User: The target is a bacteriocin immunity protein from Companilactobacillus, or possibly one domain of it. Where does this 85-residue minibinder sit on it?

Target: MSNEKKMAELAKINELLEKLNKSVSKDDMSVKSAIQATYNQINKPEKDTQKYKQVPEAVQDLNRKLQNMAVAKKYHFSEEQNKVLNQLQSSSRGSLLGGSIGIINGAVFH

Starting binder: MNEYEKLMALIASFMLETIRLIIKYKKIKKELEKKLEEDPENEELQEELKLTKRLIDFYTSHFKEYLPKYKEAEPENLKYKAKTQ

Advisor: The site is mostly helical. Binder helix 1 runs from the target's A70, V71 and K73 to its loop residues L96, L97 and I101. Helix 2 covers a more polar stretch, including target K53, P56, E57, Q60 and R64. All structures and binding effects here are inferred by computation, not observed.

User: What does L21Q, in binder helix 1, do?

Advisor: Computed binding goes up. The leucine has no consistent target contact, while the glutamine just grazes target Q89. An amide may suit that polar neighbor better, though so light a contact explains little. L21Q joins the baseline, the running best on which each variant is built and judged.

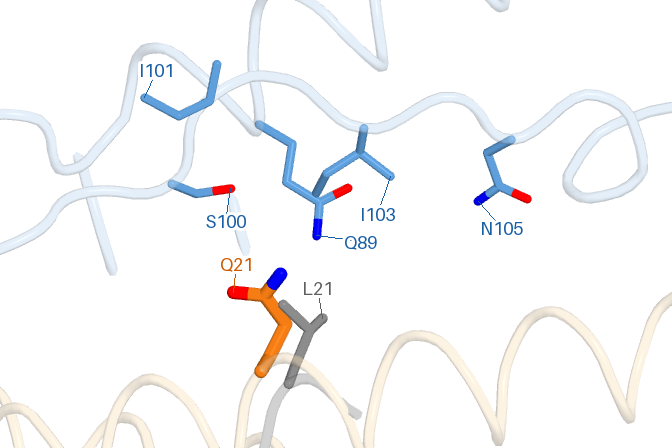
L21Q is shown near target Q89, with the old side chain gray, the new one orange and target residues blue. The close-ups each come from a single predicted structure, whose polar contacts are dashed; some don't hold up in repeat predictions, and the text doesn't count them.

User: And E3H, at the start of that helix?

Advisor: This variant is predicted to bind more weakly, so E3 stays. Binder E3 forms a salt bridge with target K73, whereas the histidine variant cannot be placed with confidence. Histidine is mostly uncharged and is probably a poorer partner for the lysine.

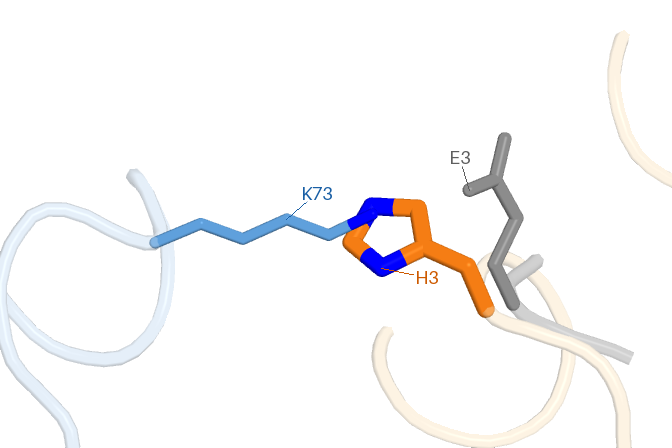
E3H is laid onto the baseline pose beside target K73.

User: How does F14Q fare?

Advisor: The modelled interface deteriorates sharply, and the substitution is dropped. Binder F14, in helix 1, rests against target Q67, V71 and V108. With glutamine, the arrangement of the complex is uncertain. A flexible polar side chain probably cannot cover those valines as the broad aromatic ring does.

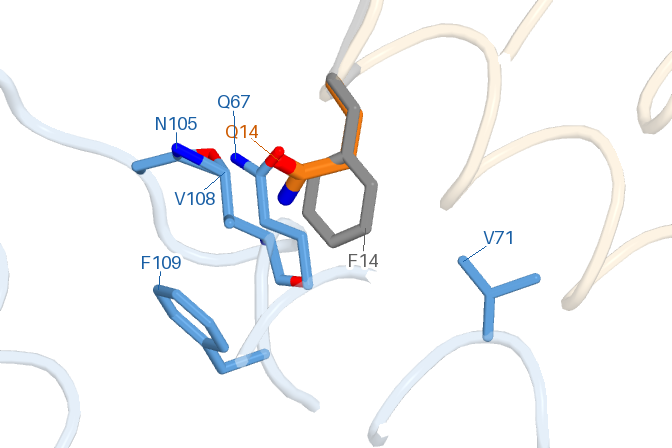
F14Q is laid onto the baseline pose near target Q67, V71 and V108.

User: What about E17Q in helix 1 together with L51F in helix 2?

Advisor: Computed binding goes down a long way, and neither is kept. In the baseline, binder E17 brushes target Q89, and binder L51 lies against target P56 and E57. The variant has no reliable placement. Phenylalanine may be too bulky for the leucine's space, but the two effects cannot be separated.

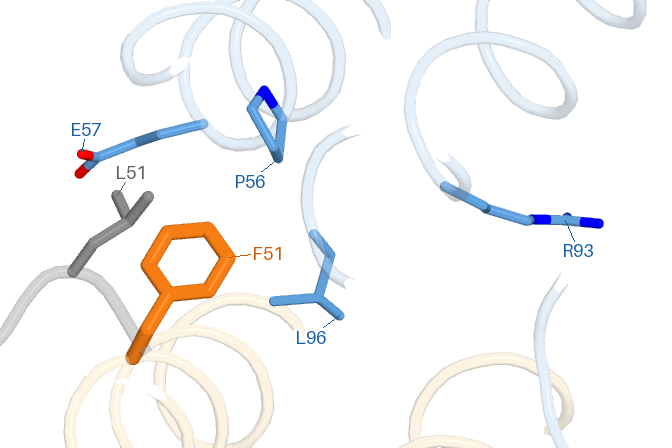
L51F is shown with target P56, E57, R93 and L96.

User: What happens with L10V?

Advisor: It is predicted to bind far more weakly, so leucine remains. Binder L10 reaches from helix 1 to target A70 and V71, while the valine's contacts cannot be assigned confidently. Valine is also hydrophobic, but it is shorter and less favorable in helices, and either property could matter.

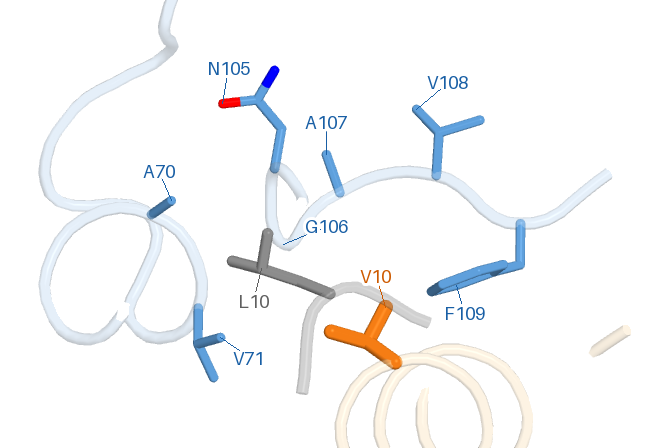
L10V is shown with target A70, V71 and V108.

User: How do E3M and E47A do as a pair?

Advisor: Together they make the modelled interface deteriorate greatly, and both are discarded. Binder E3 pairs with target K73, and binder E47, in helix 2, with target K53. Neither replacement can form a salt bridge, and the binder's position becomes uncertain. Lost attraction is a plausible cause, consistent with E3H, but each substitution's share is unknown.

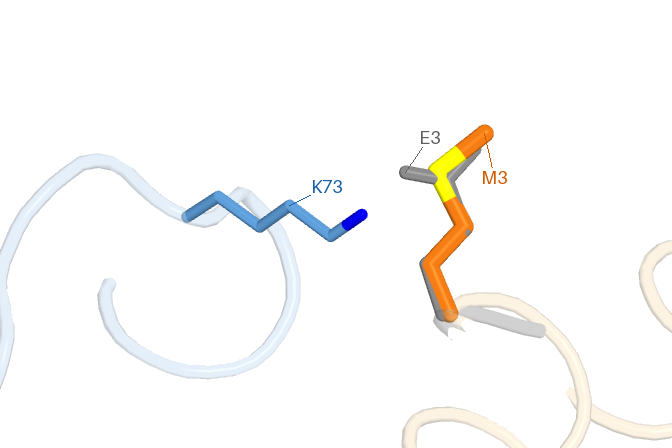
E3M is laid onto the baseline pose beside target K73.

User: And E31R with E44L?

Advisor: Computed binding goes down, leaving the baseline as it is. Binder E31, in helix 1, leans on target L97, and binder E44, in helix 2, forms a salt bridge with target K6. No dependable arrangement emerges for the variant. Both substitutions make the binder less negative, which may suit nearby basic residues poorly, but neither can be blamed alone.

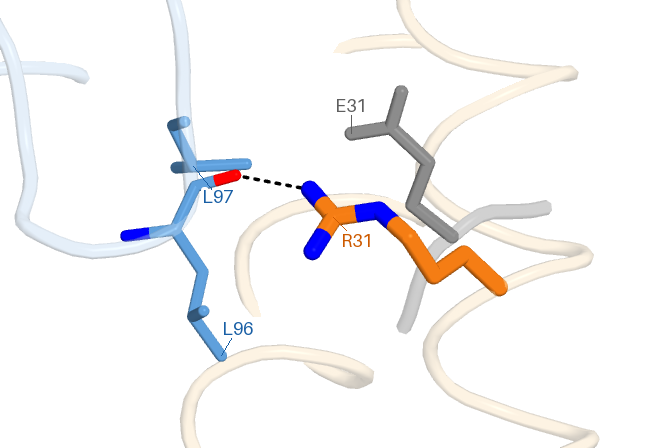
E31R is shown beside target L96 and L97.

User: What does E44D do alone?

Advisor: Predicted binding stays about the same, and E44 is retained. The shorter aspartate loses the salt bridge to target K6 and finds no lasting partner, while binder Y66 gains contact with target V71. Either the bridge contributes little or the new contact offsets its loss.

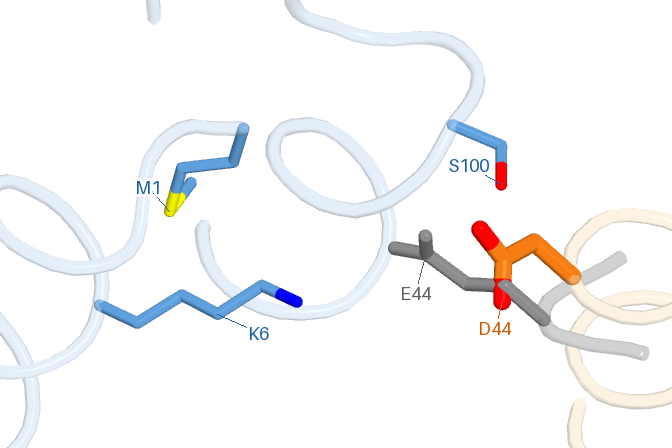
E44D is shown with target M1, K6 and S100.

User: What comes of F14T?

Advisor: Computed binding goes down steeply, so F14 stays. The ring that meets target Q67, V71 and V108 gives way to a small, branched, polar side chain, and the binder can no longer be positioned reliably. Together with F14Q, this suggests that the position needs a large nonpolar surface.

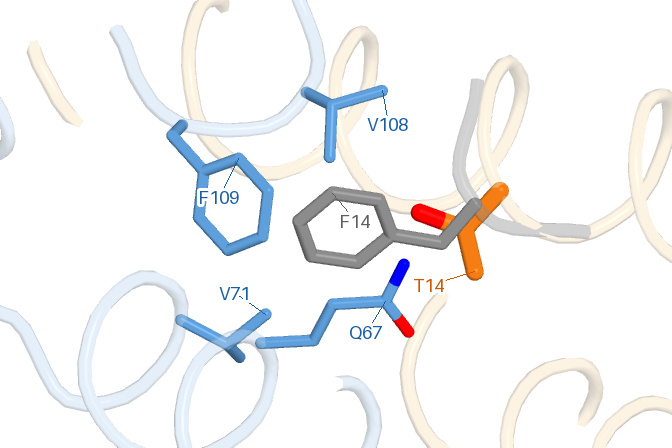
F14T is laid onto the baseline pose near target Q67, V71 and V108.

User: What about E17N and K24Q, both in helix 1?

Advisor: The modelled interface improves greatly, and both join L21Q in the baseline. Where binder E17 only skims target Q89, N17 hydrogen-bonds to it. Binder K24 has no persistent contact, but Q24 settles against target R93. Binder Q21 also now lies against Q89 and hydrogen-bonds to R93, although binder E65 loses its hydrogen bond to target N68.

Amides can both donate and accept hydrogen bonds, and removing the lysine may ease repulsion from R93. That could explain the gain, but the credit belongs to the pair. The earlier E17Q also adds an amide, yet it comes with L51F and so offers no clean comparison.

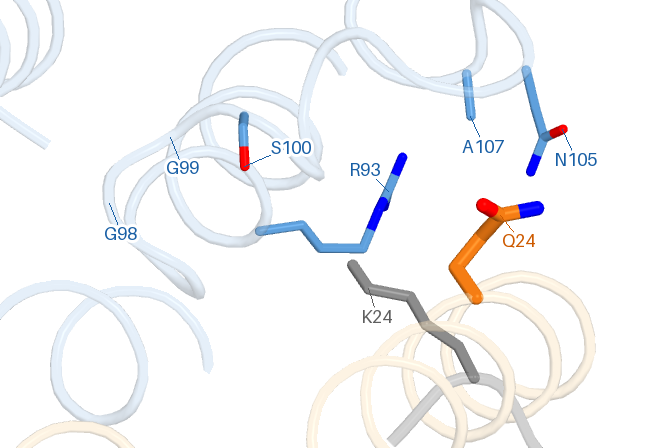
K24Q is shown with target R93, G98, G99 and S100.

User: How does H62E, in helix 2, compare?

Advisor: Computed binding holds roughly level, and H62 is kept. The histidine rests against target R64, whereas glutamate hydrogen-bonds to target Q67. One contact apparently makes up for the other, and the new acid forms no steady salt bridge despite the nearby arginine.

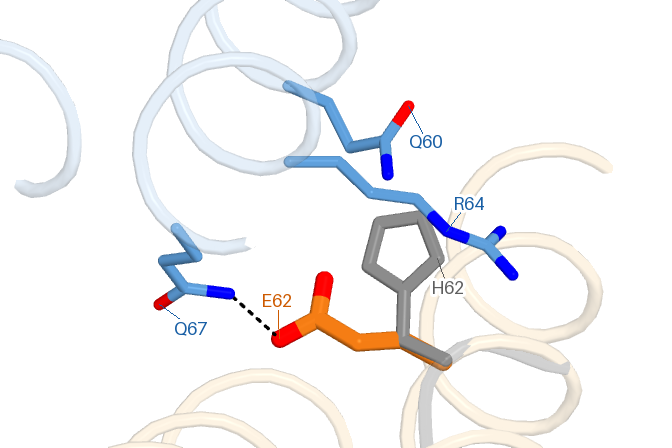
H62E is shown with target Q60, R64 and Q67.

User: And E31D?

Advisor: The modelled interface is about as good as before, so the baseline stands. Binder E31 now lies against target I101, which the shorter aspartate hardly reaches. Binder L32 also loses contact with target L97. These particular loop contacts seem to add little.

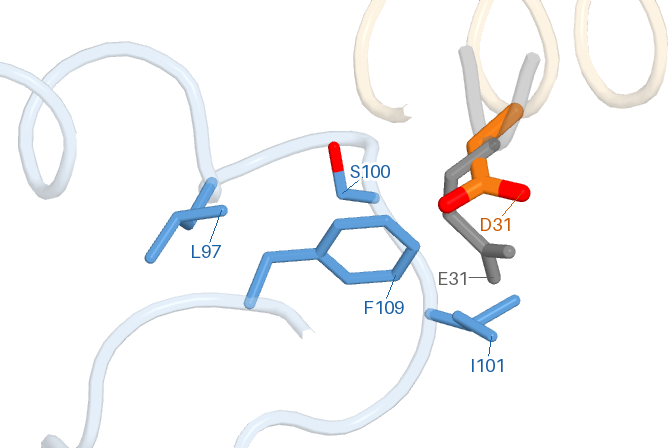
E31D is shown with target L97, S100 and I101.

User: What does F58G do in helix 2?

Advisor: The variant is predicted to bind more tightly and becomes the baseline. Binder F58 lies across target E57 and Q60, while glycine makes only glancing contact with target Q60 and R64. Meanwhile, the backbone of binder L55 gains a hydrogen bond to Q60. Removing the ring may give Q60 access to that backbone, outweighing glycine's usual cost to helix stability.

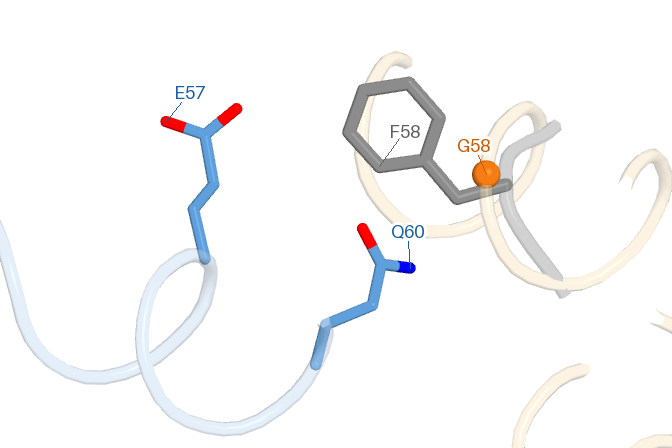
F58G is shown beside target E57 and Q60.

User: What is the effect of E47D?

Advisor: There is little change in computed binding, and E47 remains. Aspartate keeps the charge but is one carbon shorter, and the salt bridge to target K53 disappears with nothing in its place. That bridge therefore looks dispensable in this baseline.

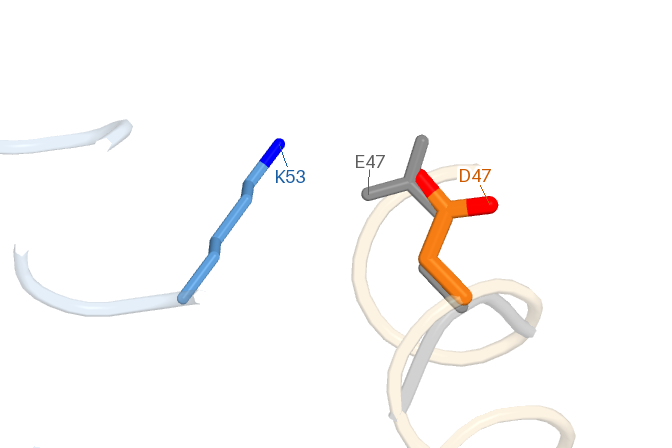
E47D is shown beside target K53.

User: How about S61Q?

Advisor: It is predicted to bind about as tightly and is not carried forward. Binder S61, in helix 2, hydrogen-bonds to target R64, while the longer glutamine has no regular partner. The bond may matter little because binder H62 and E65 also meet that arginine.

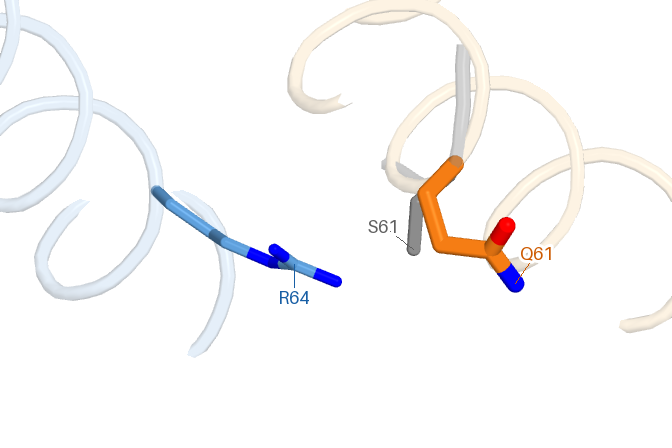
S61Q is shown beside target R64.

User: And E65D, one helical turn along?

Advisor: Computed binding is essentially unchanged, so E65 stays. The glutamate forms a salt bridge with target R64, whereas aspartate holds no stable contact. Water competes for charged groups at protein surfaces, which may explain the negligible cost.

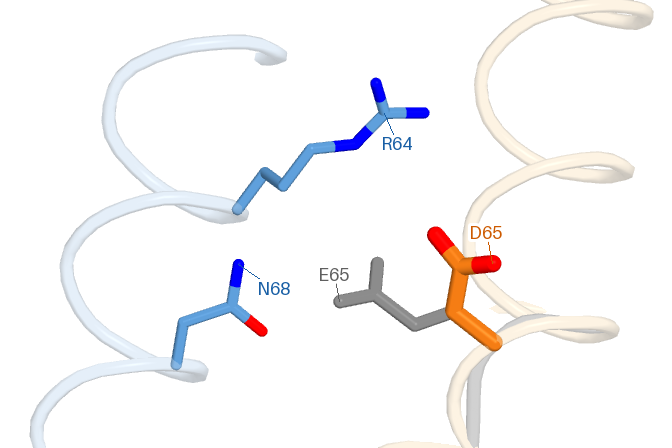
E65D is shown with target R64 and N68.

User: Which design is best overall?

Advisor: It is the one carrying E17N, L21Q, K24Q and F58G. It is predicted to bind far more tightly than the start, and its interface is modelled with confidence.

Final binder: MNEYEKLMALIASFMLNTIRQIIQYKKIKKELEKKLEEDPENEELQEELKLTKRLIDGYTSHFKEYLPKYKEAEPENLKYKAKTQ

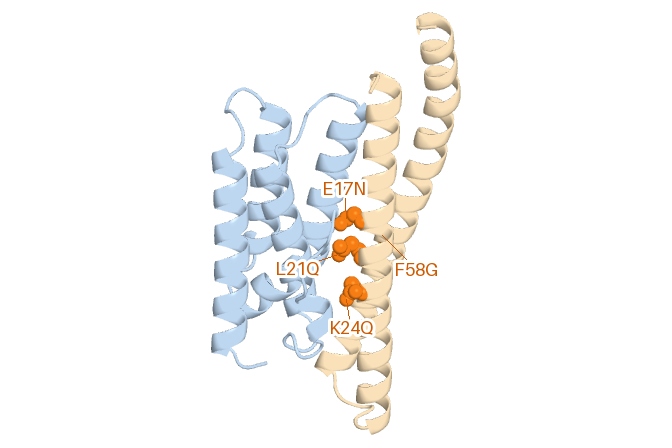
The final complex shows the target in pale blue and the binder in pale orange, with orange spheres for side chains that differ from the start.

User: What does this target want from a binder?

Advisor: The predictions favor large hydrophobic side chains at binder positions 10 and 14, covering target A70 and V71 alongside binder L7 and I11, and a glutamate at position 3 facing target K73. Further along helix 1, they favor the neutral amides N17, Q21 and Q24 as a group against target Q89 and R93.

On helix 2, they favor glycine over phenylalanine at position 58, near target Q60. Binder L51 and L55 cover target P56 and E57, though neither is varied alone. Binder positions 31, 44, 47 and 65 each tolerate aspartate, 61 glutamine and 62 glutamate, so a visible contact need not be an important one.

The predictions argue against valine at 10, smaller polar residues at 14 and loss of the acid at 3. They also disfavor E17Q with L51F, and E31R with E44L, although those warnings apply only to the pairs.